Side-chain swaps in an antibody Fv against a DUF3006 protein

The starting design was an antibody Fv modelled against a DUF3006 domain-containing protein from Bacillaceae. All structures here were predicted, and every effect on binding comes from a calculation rather than an experiment.

Target: MKSDKYTIDRFEGNLVVLLLREDESIEKVIPEEQLGSSYREGDILEISFDEYGGVKRADYLKDETETAREKARNLLNKLKDK

Starting design: VH: QVQLQESGPGLVKPSETLSLTCTVSGGSISEILVRWGWIRQPPGKGLEWIGSITYSGSTSYNPSLKSRVTISVDTSKNQFSLKMNSMTAADTAVYYCARFGLLLIDEVFFLYVRVIDYWGQGTLVTVSS VL: QSALTQPPSVSGAPGQRVAISCTGSSANLGGGSSVHWYQQLPRTAPKLLIYGNNKRASGVPDRFSGSQSGTSASLVITGLQPEDEADYFCQSRDSILKLRVFGTGTKVTVL

The predicted pose of the binder on its target:
Amino acid sequence: MKSDKYTIDRFEGNLVVLLLREDESIEKVIPEEQLGSSYREGDILEISFDEYGGVKRADYLKDETETAREKARNLLNKLKDK
Amino acid sequence: QVQLQESGPGLVKPSETLSLTCTVSGGSISEILVRWGWIRQPPGKGLEWIGSITYSGSTSYNPSLKSRVTISVDTSKNQFSLKMNSMTAADTAVYYCARFGLLLIDEVFFLYVRVIDYWGQGTLVTVSS
Amino acid sequence: QSALTQPPSVSGAPGQRVAISCTGSSANLGGGSSVHWYQQLPRTAPKLLIYGNNKRASGVPDRFSGSQSGTSASLVITGLQPEDEADYFCQSRDSILKLRVFGTGTKVTVL
């Protein structure tokens, strides 16, 4: 299966909601346990899936995550100045 | 079948706070993977998304309104609410509460889109002295 | 607020075909964001009509169809009926502003 980049949007019960990085209007839902590690909202991962939809590999993208969080902080600061 | 009903005052004075409640029936506000939120429509104009909340309290707001909007949920009453501070005449609109649900678009990769699948009747809120 | 551009109105006779354009930017439609369409009958709340660019919501007749390409999307109504007289709004996600944006709305008139 093809790998794609996802942002962790939120956790609900034992599920995690992922947003497709190339189009965040697309959502994917998987069991949290399939990620194999503890992650938090806003983390960006590169994930590949097997033919049954299970997570085959998940890689944390540190630089992309840090860049995205800085952009979000800057946007919030602009809104607060208003 | 899920039904949504807005309640609250139809008239608000300038600079005061709007407070609206949406009562959910025919389903549970605690449904996972669902968001509950608000959309408004000035008379004769288009639609503007205000924001949404999950039953556990996770919120998302329109950035242009975020500084004066609070959305909250009361799971014990099966209700969620909108508070909007500092109302002006420009805020006069029909306010809709809404359910944002997921619909499958790709069965191979199990991909979904989030849509507004249930709307309340709408309640007109007029901001006038 | 950012909006998707739609013609203010379109009209057609019963049985005719009408098309409603929805034009955005590279931040929303040009970025491949899925487009949804809502129908608002007079003095009622909107209802979901088309989702994921081209999929019909439950109960929507097959005379309604949608498509998306580049920075544009289109809703097509074939076999126009008097009950199709309504306002139609497209909706997508703006990837820069991180918010749900609606089109400016199109009134369909059945002649």

Binder residues carry H: (heavy chain) or L: (light chain), and target residues have no prefix. Numbering is sequential along each chain, not by an antibody scheme.

CDR-H3 lay along the target strand I26–K28. H:L111 packed against I26 and K28, H:Y112 paired its backbone with E27, and H:R114 formed a salt bridge to E27. In CDR-H1, H:L33 touched V29 and made a backbone hydrogen bond to E12. The light chain met the loop at E24 and S25, while framework residue H:P63 reached helical L79.

Round 1. H:L111V was predicted to weaken binding sharply. Leucine had rested on I26 and K28, and with valine no reliable pose emerged. The shorter, β-branched side chain probably could not fill the same space. The starting design remained the current lead.

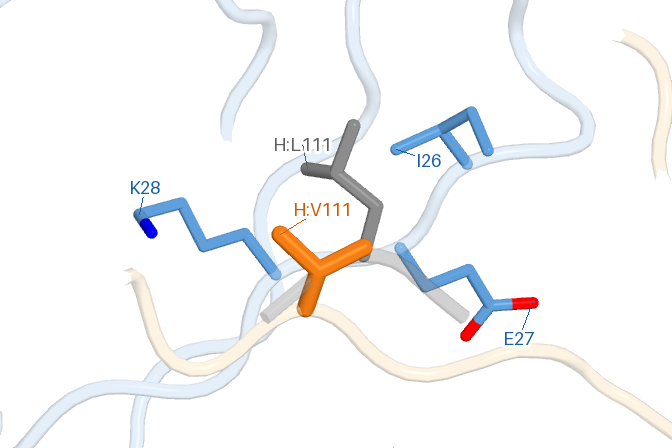
H:L111V beside target I26, E27 and K28, with the old side chain gray, the new one orange and target residues blue, as in all close-ups. In every panel, a dashed line is a polar contact in that particular model; the discussion ignores those that don't recur across predictions.

Round 2. The calculation strongly disfavored H:L33T. The complex could no longer be placed with confidence, so the new contacts are unknown. Threonine is smaller and more polar than leucine, and likely made a poor cover for hydrophobic V29.

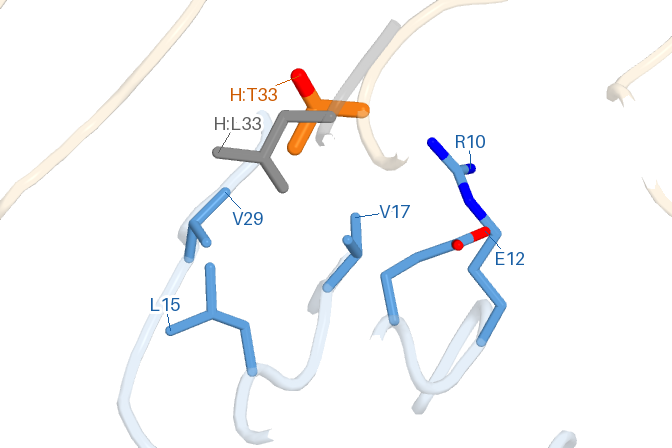
H:L33T with target R10, E12, L15, V17 and V29.

Round 3. H:L102M, in CDR-H3, ranked about level with the current lead and was not kept. Methionine lay against E27 as leucine had, suggesting that either nonpolar chain suits this spot. H:P63 lost touch with L79, at no evident cost.

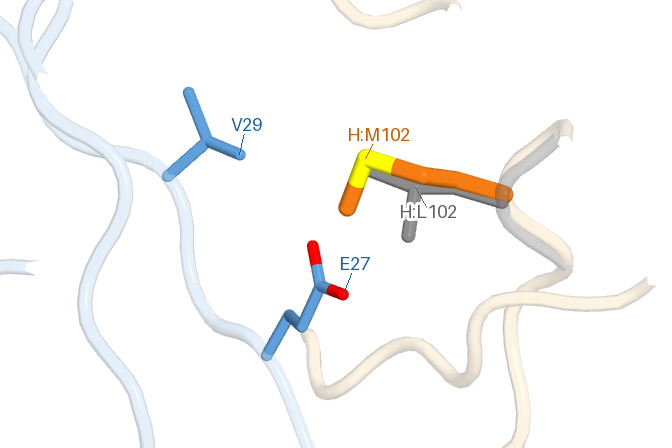
H:L102M near target E27 and V29.

Round 4. L:D94V, in CDR-L3, was favored and became the current lead. Neither aspartate nor valine held a steady target contact, so the effect was presumably indirect. Nearby L:I96 gained packing on K71 and A72 of the helix, while L:R93 gave up its salt bridge to E24. The swap may have resettled the loop, or removed a negative charge near an acidic surface.

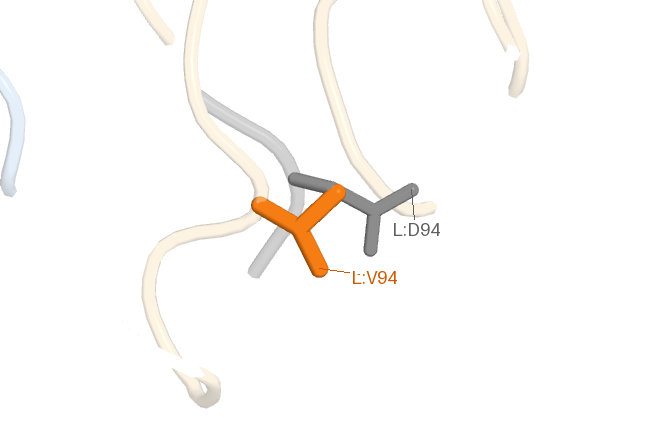
L:D94V, with the old binder laid onto the new pose and no target residue close enough to draw.

Round 5. H:L111K/H:Y112F ranked far worse and yielded no dependable pose. Lysine put a positive charge where leucine had packed on I26 and K28, a plausible source of repulsion. Phenylalanine could in principle keep tyrosine's backbone pairing with E27, but the two effects cannot be separated.

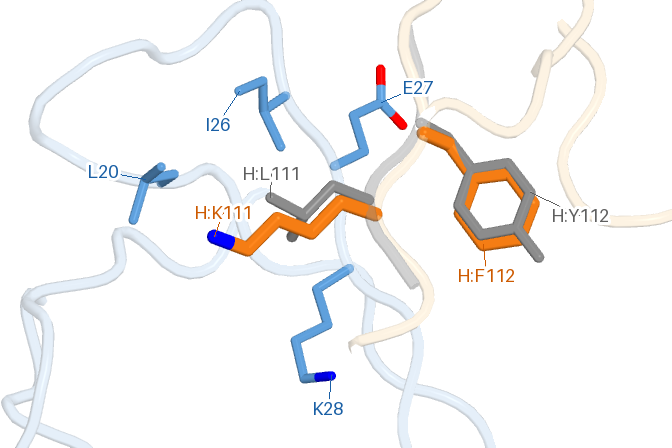
H:L111K/H:Y112F with target L20, I26, E27 and K28.

Round 6. L:L97D was predicted to weaken binding. In the current lead, this CDR-L3 leucine lay across L75, L76 and L79 of the helix. Aspartate kept only L76, and L:I96 slipped off K71. A short, charged side chain apparently suited this leucine-rich face poorly.

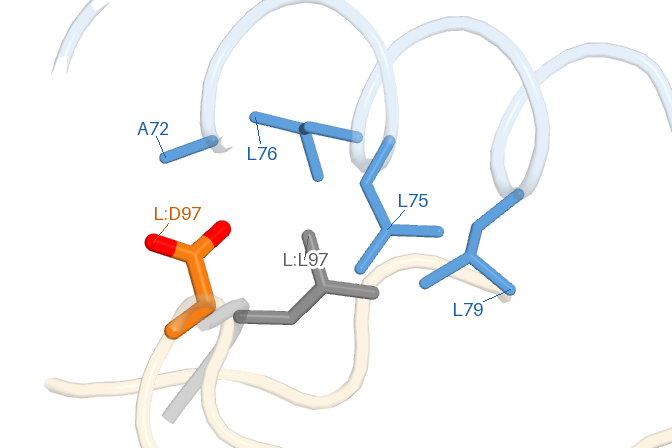
L:L97D facing target A72, L75, L76 and L79.

Round 7. L:G32Y/L:I96L ranked better and took over as the current lead. In CDR-L1, tyrosine only grazed E22 and D23, as glycine had. L:L96 retained isoleucine's packing on K71, A72 and L75 and added a backbone hydrogen bond to E24. L:L97 gained A72, and L:K98 gained a salt bridge to E41 and a hydrogen bond to the D9 backbone, though L:S95 left E24. The gains clustered in CDR-L3, but neither swap was tested alone.

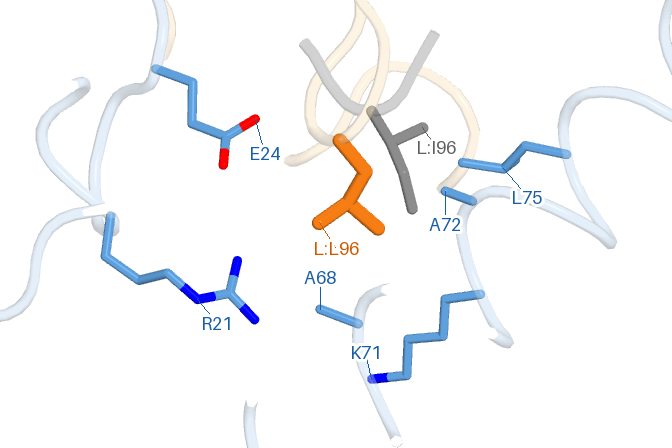
L:I96L among target R21, E24, A68, K71, A72 and L75.

Round 8. L:S34T, in CDR-L1, made little predicted difference and was dropped. Threonine preserved serine's backbone hydrogen bonds to D23 and S25 and its side-chain bond to D23, but not the one to S25. CDR-L3 also shed contacts with E24, A72 and D9, losses that the ranking did not reflect.

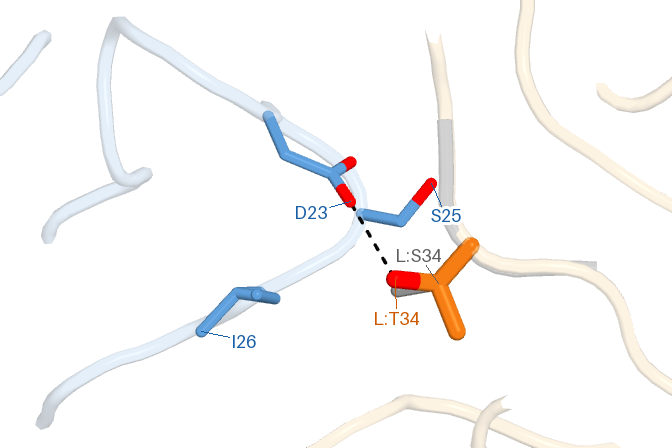
L:S34T beside target D23, S25 and I26.

Round 9. H:L111P was heavily disfavored. Proline merely brushed I26 and E27, where leucine had packed on I26 and K28. H:I32 lost E12 and L:S34 lost its backbone bond to D23, while new packing of H:Y112 on E27 and a shift of L:L97 from A72 to L79 did not compensate. As with valine, lost reach is a likely cause, perhaps compounded by proline's rigid backbone.

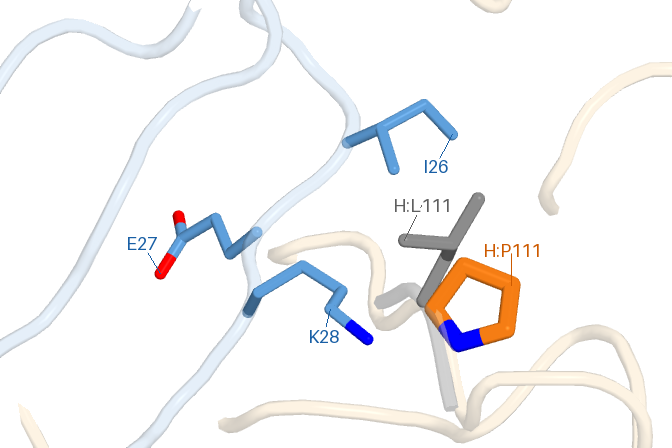
H:L111P against target I26, E27 and K28.

Round 10. H:F109I/L:S33G ranked worse. In CDR-H3, isoleucine kept the backbone hydrogen bond to K28 but lacked phenylalanine's packing on M1. In CDR-L1, glycine was as marginal to D23 and S25 as serine had been. The L:L96–E24 hydrogen bond and L:K98–E41 salt bridge also disappeared. Either the missing ring or a looser CDR-L1 could have been responsible.

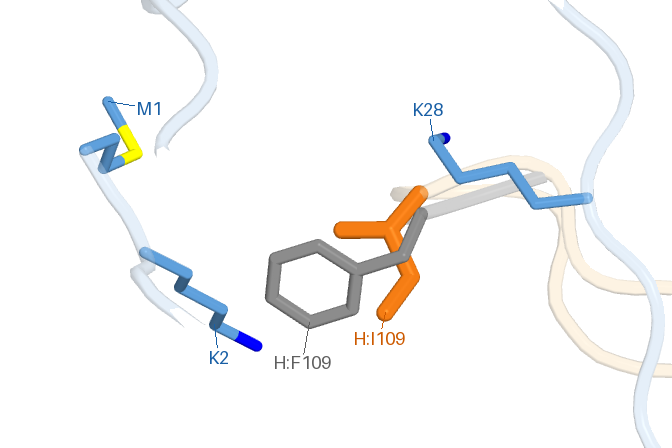
H:F109I near target M1, K2 and K28.

Round 11. The calculation disfavored H:F109H/H:R114H. H:H109 held the backbone bond to K28 but not the contact with M1. H:H114 still packed on E27 and hydrogen-bonded to it and R10, removing arginine's like-charge encounter with R10 but also its salt bridge. L:R93 took up both that bridge and that repulsion, and H:L102 came off E27. The cost cannot be assigned to either swap.

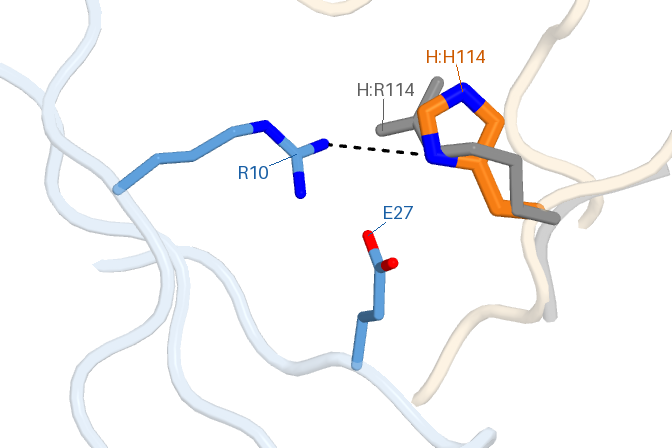
H:R114H with target R10 and E27.

Round 12. A large predicted loss of binding followed H:L33H. Leucine in the current lead covered L15 and V29 and made a backbone hydrogen bond to E12, whereas histidine retained only V29. H:I32 also left E12, and L:L96 lost E24 and K71, though L:S95 regained E24. Together with threonine, this suggested that the patch prefers a fully nonpolar partner.

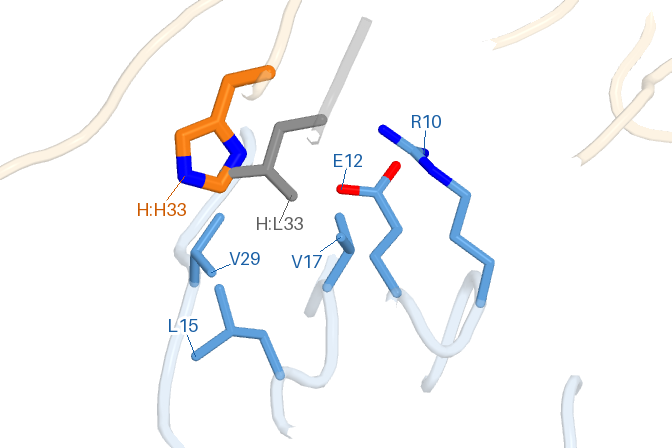
H:L33H with target R10, E12, L15, V17 and V29.

Round 13. L:L97I was predicted to strengthen binding and became the current lead. Leucine had been touching A72 and L75, and isoleucine kept both while adding L76. In contrast to aspartate, it stayed hydrophobic, and its branching seemed to fit the helix more closely.

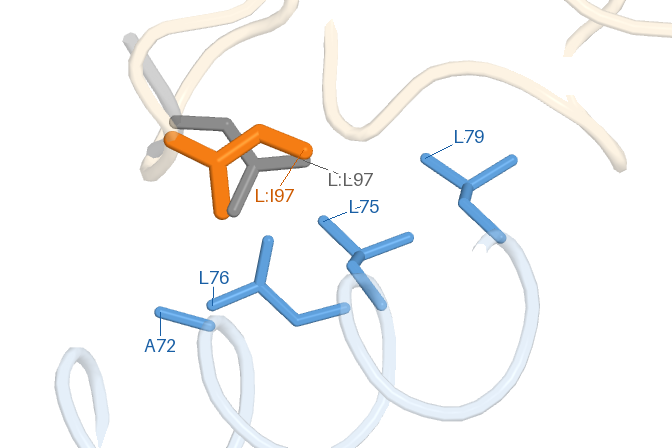
L:L97I facing target A72, L75, L76 and L79.

Round 14. L:K98R left the ranking essentially unchanged and was not adopted. Arginine reproduced lysine's salt bridges to D9 and E41 and its hydrogen bond to the D9 backbone. This acidic pair appeared to accept either long, positive side chain.

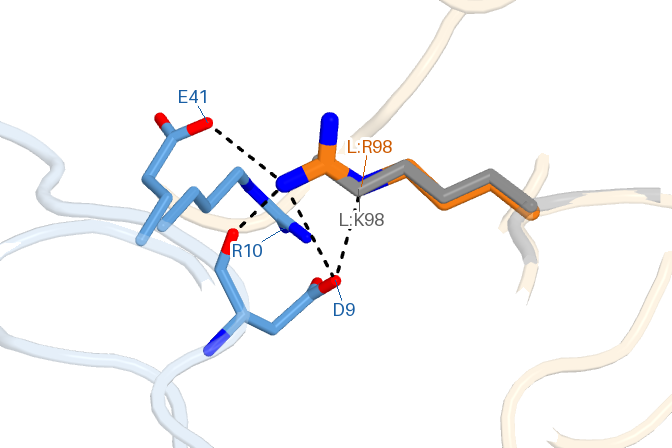
L:K98R with target D9, R10 and E41.

Round 15. L:S34T, now on the lead carrying L:I97, again ranked about the same and was set aside. Threonine kept serine's backbone and side-chain hydrogen bonds to D23 but lost both to S25, which therefore seemed to contribute little.

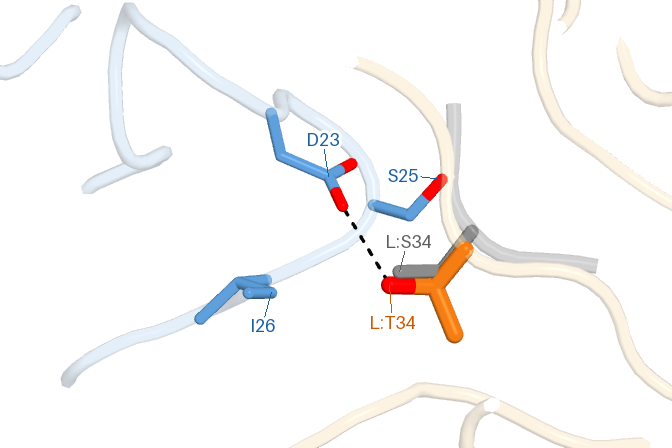
L:S34T next to target D23, S25 and I26.

The best design was the one from round 13, carrying L:G32Y/L:D94V/L:I96L/L:L97I. It ranked far better than the start, with a confidently predicted interface.

Final design: VH: QVQLQESGPGLVKPSETLSLTCTVSGGSISEILVRWGWIRQPPGKGLEWIGSITYSGSTSYNPSLKSRVTISVDTSKNQFSLKMNSMTAADTAVYYCARFGLLLIDEVFFLYVRVIDYWGQGTLVTVSS VL: QSALTQPPSVSGAPGQRVAISCTGSSANLGGYSSVHWYQQLPRTAPKLLIYGNNKRASGVPDRFSGSQSGTSASLVITGLQPEDEADYFCQSRVSLIKLRVFGTGTKVTVL

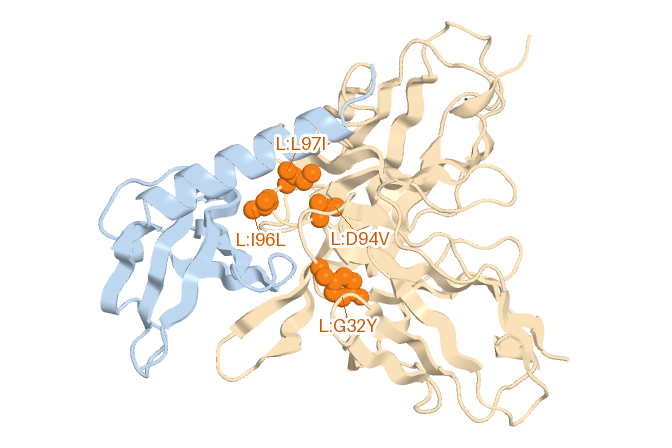
The whole final complex, with the target pale blue, the binder pale orange and side chains that differ from the start as orange spheres.

For this target, the predictions favor hydrophobic side chains at three sites: leucine at H:111 against I26 and K28, leucine at H:33 over L15 and V29, and L:L96 and L:I97 along the helix from K71 to L76, with valine rather than aspartate at nearby L:94. Around these, the favored design has backbone hydrogen bonds to E12, E24, E27 and K28, a small hydroxyl residue at L:34 for D23, and lysine at L:98 for D9 and E41, where arginine served equally. H:102 tolerates leucine or methionine. H:F109 and H:R114 are sensible to keep, though they were changed only in paired swaps. The predictions argue most strongly against shortening H:L111 or making H:L33 polar, and also against an acidic residue at L:97.